Biochemist: The target is the copper resistance protein CopZ from Halomonas.

Target sequence: MVSNLFTTSRRWIGGLAVALLTAGHAYAQDVQVTDARVSLLPGEQPGAGYFQLYNAGDEAVILVGAESDAFENVELHVSSDQDGMAHMHAVEQVEIAPGERFAFAPKGHHLMLIGRQAALEAGDEVDVRLEFSDEQRLSVTFDVVSPAAL

Starting minibinder sequence: MNKFEKYFKEFEKLFEEFKKEFSDDDDEEIRKAVKELERRFQRFKRRFEKFEEKSKKGKDEEEIEKIARQFFYEFQIEFQDSMAKLYRLRARR

In silico complex, binder last:
């Protein structure tokens, strides 16, 4: 990548500099969420929400909660693994540093989606509103997947 | 009858079916992973039995649900980890 950029230096260097300046201005206001999925357990058990979060801004953002019309309650949780045993507990917030890519993943942080308001199946979509400490909300569409697809 | 017994029975069925799927494999790494899944399930079963004993003593319904959510989800994570590992090991053979 770098060698090709230097070979066409004027156009690639200019493009990179513009992208960096644009990203710099966007960092103050940009939180980007990708790969959002809900894994549902059999029966009426809670679902687990996973996603990737990128803080493109220049200040830390603090995720403090989430809500969804599809569930009665959404909690922030973190799991750890010690000797093959999972240990989960609720957390009140998650801080994401400037420029950080933060994963909500099965062996780490996740959303606990409690009290399904309607039947859900793999292939469905669920809207979740992420809530931040500055009272901003970010609506994210999560794809419902089977546990085996994770 | 109650929803927690239903959830436990569903996990037990899934565990038995999944274990059976790998029971005839003689690969050492697969056998180790099956034994780990068995240990995870036995711990889950004991936690459920203790939970049933507590729920019969008339504890607060909200507290009972919080306790259940924790250990059911913890087992789900362990079970998903075991499934992913076993499928990966079989795919490499």
């Amino acid at each position: 990548m770098v060698s090709n950029l230097f070979t066409t230096s004027r156009r690639w260097i200019g493009g990179l500099a513009v992208a960096l300046l644009t990203a710099g201005h966007a960092y103050a206001q940009d939180v980007q969420v990708t790969d959002a999925r809900v894994s549902l357990l059999p029966g009426e058990q809670p679902g687990a929400g996973y996603f990737q979060l990128y803080n493109a801004g220049d200040e830390a953002v603090i995720l403090v909660g989430a809500e969804s019309d599809a569930f009665e309650n959404v909690e922030l949780h973190v799991s750890s693994d010690q000797d093959g045993m999972a240990h989960m507990h609720a957390v009140e917030q998650v801080e994401i540093a400037p420029g950080e890519r933060f994963a909500f993943a099965p062996k780490g942080h996740h959303l606990m989606l409690i009290g399904r308001q309607a039947a859900l199946e793999a292939g469905d979509e669920v809207d979740v509103r992420l809530e931040f400490s500055d009272e901003q909300r970010l609506s994210v569409t999560f794809d419902v997947v089977s546990p085996a697809a994770l | 009858m109650n929803k927690f017994e239903k959830y436990f029975k569903e996990f037990e069925k899934l565990f038995e079916e999944f274990k059976k799927e790998f029971s005839d494999d003689d690969d050492e790494e697969i056998r180790k992973a099956v034994k780990e899944l068995e240990r995870r399930f036995q711990r889950f079963k004991r936690r459920f039995e203790k939970f049933e004993e507590k729920s019969k003593k008339g504890k607060d319904e909200e507290e009972i649900e919080k306790i259940a959510r924790q250990f059911f989800y913890e087992f789900q994570i362990e079970f998903q980890d075991s499934m992913a590992k076993l499928y990966r090991l079989r795919a490499r053979r």

All structures and binding outcomes here are computed predictions, not experimental measurements.

Would the binder be expected to bind better or worse after Y7F, R40A and E74V?

Structural biologist: Worse, by the prediction. Originally, binder Y7 lies against target E44 and Q45, while binder R40 and E74 hydrogen-bond to the target backbone at G84 and M88, respectively. Alanine and valine side chains cannot make those bonds, which may explain the loss, but the mutant cannot be placed reliably. The starting design stays.

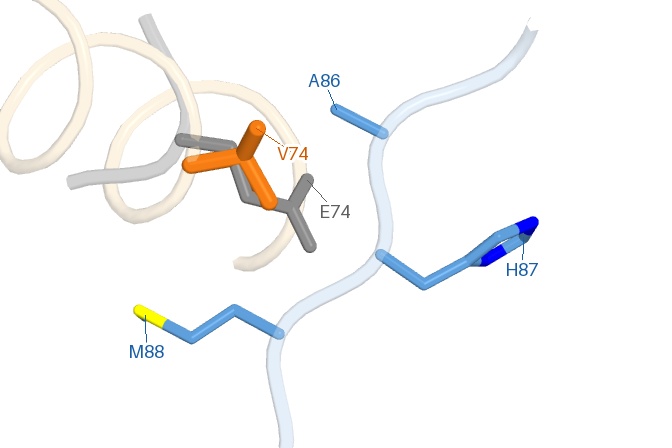
E74V beside target A86, H87 and M88, with the old side chain gray, the new one orange and target residues blue. Only one of the repeated predictions is pictured each time, with dashes for its possible hydrogen bonds; some don't hold up in repeat predictions, and the text doesn't count them.

Biochemist: In your view, do Y7E and F72R push the predicted affinity up or down?

Structural biologist: Down, a long way, and the binding arrangement is uncertain. Y7E puts a negative charge where tyrosine touched target E44, so repulsion is plausible. Binder F72 has no consistent target contact in the starting design, though arginine there may share the blame.

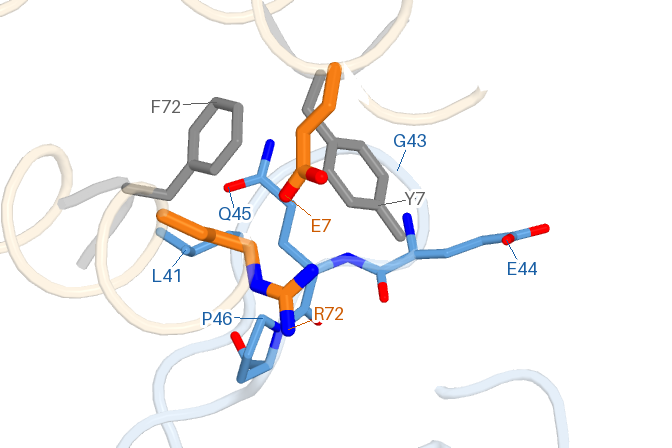
Y7E and F72R overlaid on the earlier design's pose, near target L41, E44, Q45 and P46.

Biochemist: Will the target be bound less tightly after Y73F and Q76L?

Structural biologist: No, far more tightly, according to the prediction. Binder Y73 touches target M88 and M112; F73 keeps both and adds P46, H77 and I114. Binder position 76 moves from target L41 to P46. Shedding a hydroxyl and an amide probably suits this largely nonpolar surface, though neither mutation can be credited alone.

Elsewhere, binder K3 gains a salt bridge to target E72, and binder Y7 gains contact with target P46 and a backbone hydrogen bond to Q45. The binder's second helix lets go of target G84 and M85. This becomes the best design so far, and both mutations carry forward.

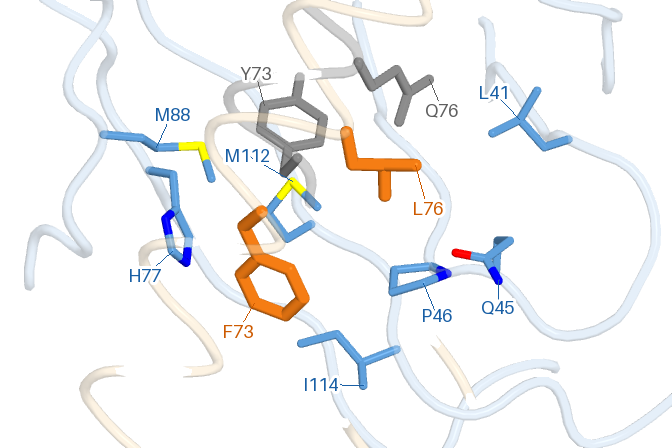
Y73F and Q76L with target L41, P46, H77, M88, M112 and I114.

Biochemist: Would that design bind better or worse after Y7L, F11L and L76N?

Structural biologist: Much worse, the prediction says. Beforehand, binder Y7 and F11 together cover target L41 and E44 through P46, and binder L76 rests on P46. Polar asparagine may be a poor partner for that proline ring, but there is no trustworthy structure of this complex to check. The mutant is dropped.

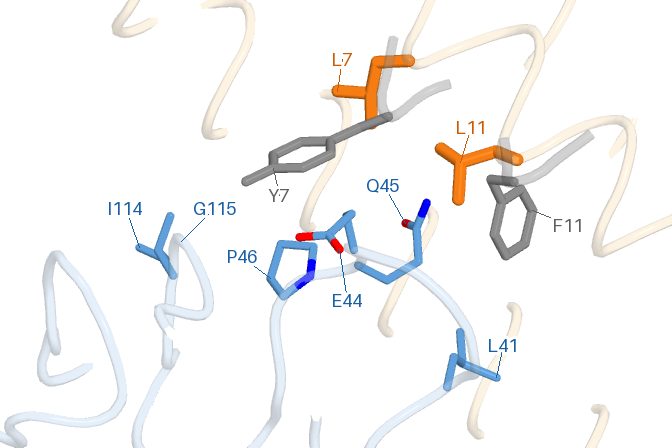
Y7L and F11L overlaid on the earlier design's pose, near target L41, E44, Q45 and P46.

Biochemist: Which way do L14I, I77V and E78M move the affinity?

Structural biologist: Sharply down, as computed. Binder I77 nestles against target M88, H110 and M112, whereas V77 only grazes P106, so valine may be too short to fill that space. Binder I14 keeps target P42 but trades Q45 for L41, and M78 loses the glutamate's faint contact with target A86. The binder also shifts, which makes blame hard to assign.

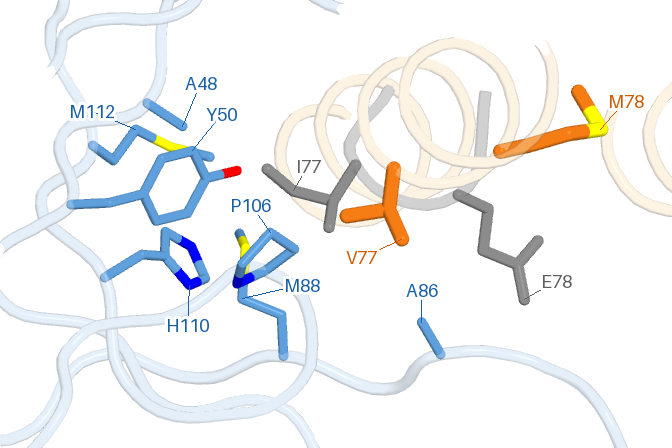
I77V and E78M with target A86, M88, P106, H110 and M112.

Biochemist: Will the target be held less tightly after K3R, E10H and R69A?

Structural biologist: Yes, far less tightly in the prediction. The salt bridges from binder K3 to target E72 and binder R69 to target E75 both vanish, even though R3 keeps its charge. Binder E10 had hydrogen-bonded to target Q45 and the backbone of E44. In the repositioned binder, H10 touches target P42 and A69 touches target P46, probably poor compensation for those polar links.

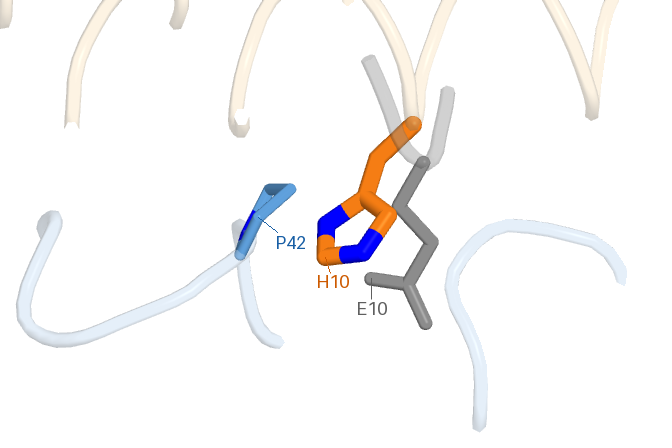
E10H near target P42, with the old binder overlaid on the new pose.

Biochemist: Would binding be better or worse with Y7Q and E10L?

Structural biologist: Worse, as modelled. Binder Q7 touches target Q45 and finds a hydrogen bond to the backbone of P42. Binder L10 also meets target P42, but its side chain cannot replace the glutamate's hydrogen bonds, which may help position the first helix. The binder shifts and loses its salt bridges to target E72 and E75.

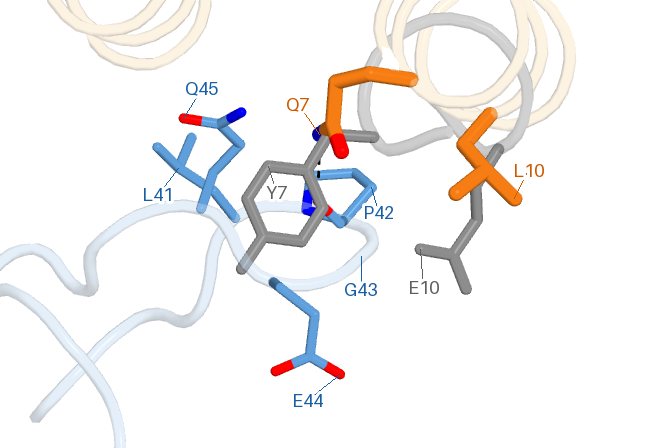
Y7Q and E10L along target L41 through Q45, with the old binder overlaid on the new pose.

Biochemist: What is your reading of Y7L with Q70D: affinity up or down?

Structural biologist: Predicted affinity goes down. Binder L7 only brushes target E44 and Q45, and D70 loses the glutamine's light touch on target M88. Binder L76 gains target L41, but the salt bridge to target E72 goes, as does binder E10's packing against target G43 and E44. This combination seems to loosen the first helix.

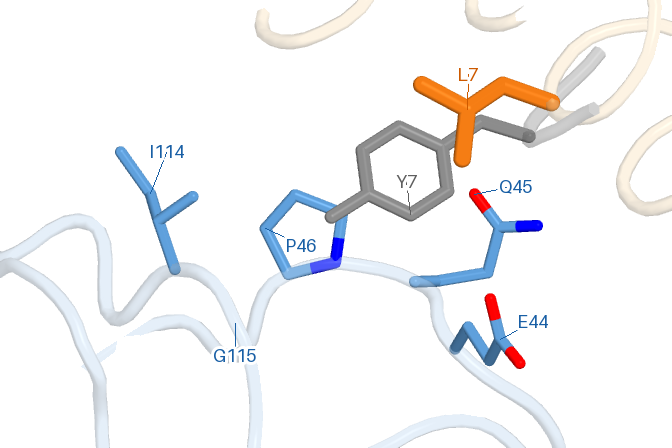
Y7L with target E44, Q45, P46, I114 and G115.

Biochemist: Will the target be bound less tightly after R69F, Q70F and Q80S?

Structural biologist: Yes, binding is expected to be far weaker, and the mutant's position is unresolved. Phenylalanine cannot reproduce binder R69's salt bridge with target E75, and F70 adds bulk where glutamine skimmed target M88. Binder Q80 hydrogen-bonds to target S39 and touches L41 and P147; serine may lack the reach.

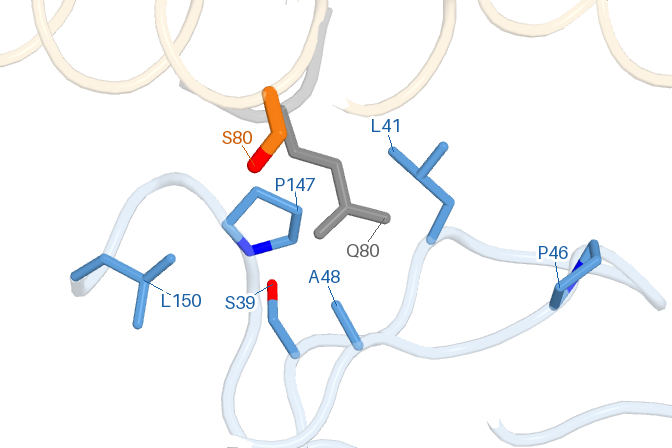
Q80S overlaid on the earlier design's pose, near target S39, L41 and P147.

Biochemist: Would the binder do better or worse with E74D, M83L and Y87L?

Structural biologist: Far worse in predicted binding, which the contacts don't fully explain. Binder D74 retains the glutamate's contacts with target H87 and M88, adding A86 and a hydrogen bond to H87's backbone. Binder L87 still touches target A148. Binder L83 keeps target P147 but loses L41, as binder F11 also does, so poorer coverage of that leucine may contribute.

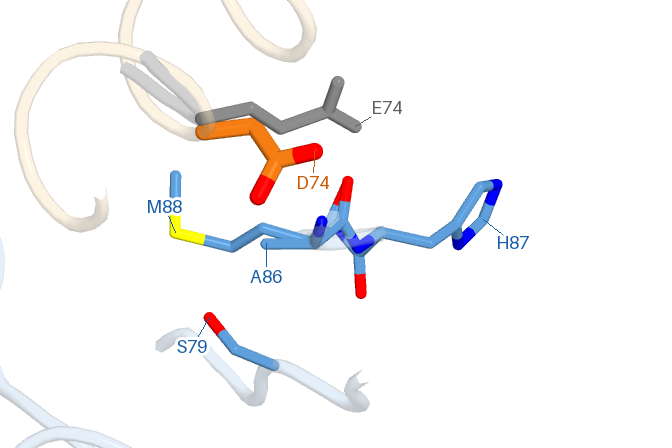
E74D with target S79, A86, H87 and M88.

Biochemist: Do E10H, I77Y and Q80Y raise or lower the affinity?

Structural biologist: They greatly lower the predicted affinity, leaving no dependable placement. Tyrosines may be too bulky where binder I77 meets target M88, H110 and M112, and where binder Q80 bonds to target S39. The mutant also gives up the glutamate that bonds to target E44 and Q45.

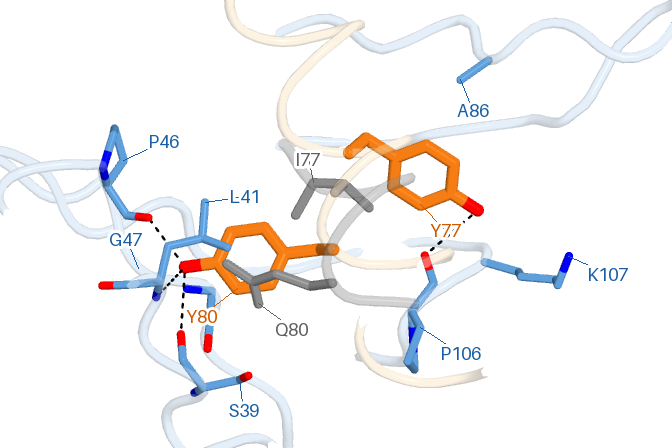
Q80Y and I77Y with target S39, L41, P46, A86, P106 and K107.

Biochemist: Will the hold on the target be looser after L76I and F79H?

Structural biologist: Yes, looser, as computed. Binder I76 still touches target P46, as leucine did, but H79 loses the phenylalanine's contact with target L41, perhaps because histidine is more polar. Binder F73 also loses target H77, and the salt bridge to target E72 breaks.

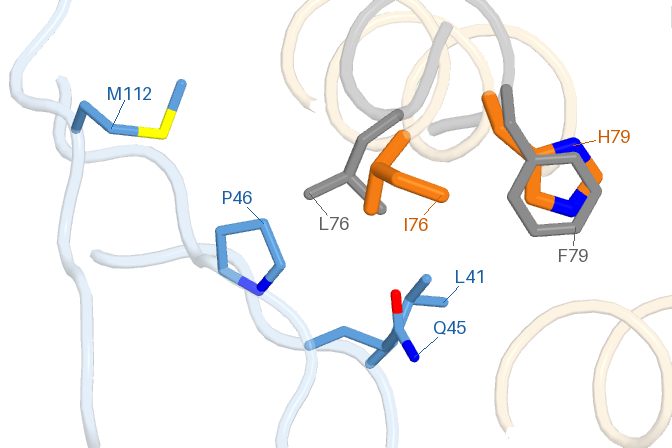
L76I and F79H with target L41, Q45, P46 and M112.

Biochemist: Would the binder bind better or worse after E10H and Y87I?

Structural biologist: Much worse, the modelling indicates. Binder H10 again touches target P42 instead of bonding to E44 and Q45, and binder I87 loses the tyrosine's contact with target A148. The binder shifts, bringing its R40 near target K107, where the like charges may repel.

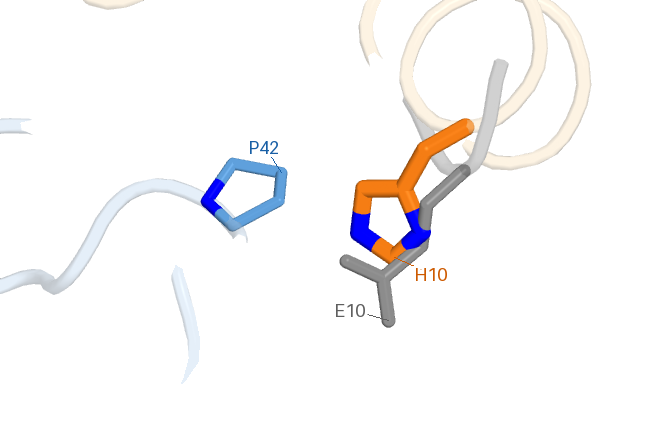
E10H beside target P42, with the old binder superimposed on the new pose.

Biochemist: Where do you expect E10R, F72L and M83I to take the affinity?

Structural biologist: Steeply down, by the prediction. Binder R10 forms a salt bridge with target E44 but gives up the glutamate's hydrogen bonds. Binder L72 loses the contact F72 makes with target P46 in the best design so far, and binder I83 keeps target P147 but loses L41. Pairing opposite charges apparently doesn't cover those losses.

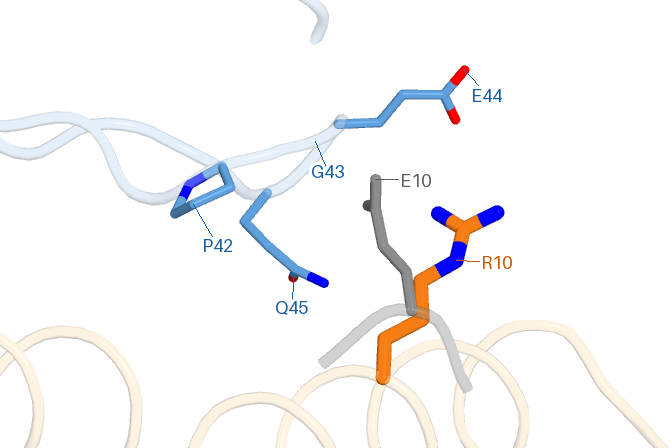
E10R with target P42, G43, E44 and Q45.

Biochemist: Will the target be bound less tightly after Y7L, F11L and D26P?

Structural biologist: No, it is predicted to be bound more tightly, and these mutations are kept. Binder L7 lies against target E44 and Q45 and preserves the backbone hydrogen bond to Q45. Binder L11 keeps target Q45 but loses L41, which binder L14 picks up. Binder F72 loses target P46.

Binder position 26 is in a loop, with no stable target contact before or after. Proline might stiffen that loop, but the contacts don't explain the gain. The same two leucines fare badly alongside L76N, suggesting that asparagine hurts, proline helps, or both.

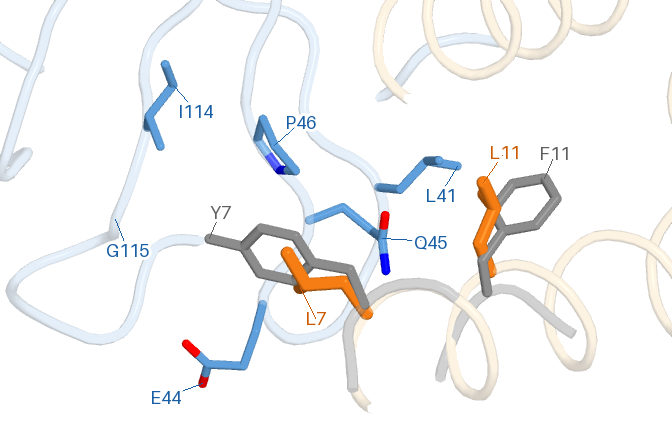
Y7L and F11L with target L41, E44, Q45 and P46.

Biochemist: Which design is best overall?

Structural biologist: That one, carrying Y7L, F11L, D26P, Y73F and Q76L. It is predicted to bind far better than the start, with a confidently modelled interface.

Final sequence: MNKFEKLFKELEKLFEEFKKEFSDDPDEEIRKAVKELERRFQRFKRRFEKFEEKSKKGKDEEEIEKIARQFFFEFLIEFQDSMAKLYRLRARR

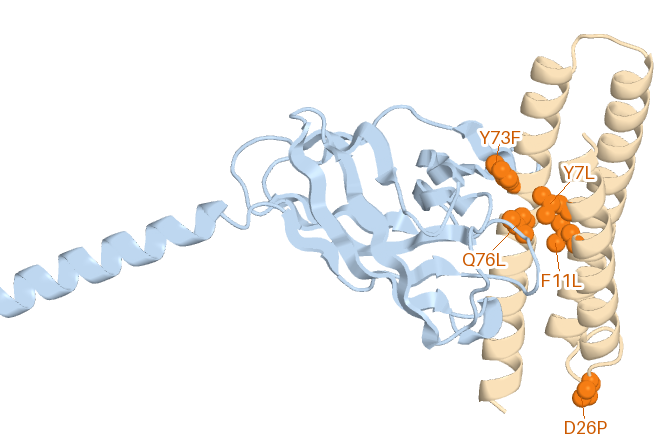
The whole final complex, with the target pale blue, the binder pale orange and side chains that differ from the start as orange spheres.

Biochemist: What does this target want from a binder?

Structural biologist: The predictions favor a nonpolar face on the binder's third helix: F73 and I77 against the target patch around M88 and M112, L76 on target P46, F79 and M83 on target L41, and Y87 on target A148. Around it, they favor polar side chains with enough reach: binder Q80 bonding to target S39, binder Q70 and E74 to the backbone of target M88, and positively charged binder K3 and R69 pairing with target E72 and E75.

On the binder's first helix, they favor E10 hydrogen-bonding to the target loop at E44 and Q45; every mutant replacing it fares worse. Leucines at binder positions 7, 11 and 14 line that loop, though L7 and L11 come out ahead only in the company of binder P26.

The predictions argue against polar replacements at binder positions 76 and 79, smaller or bulkier residues at 77 and 80, and sacrificing the salt bridges. Because the mutations all come in groups, each preference at a single position remains an inference.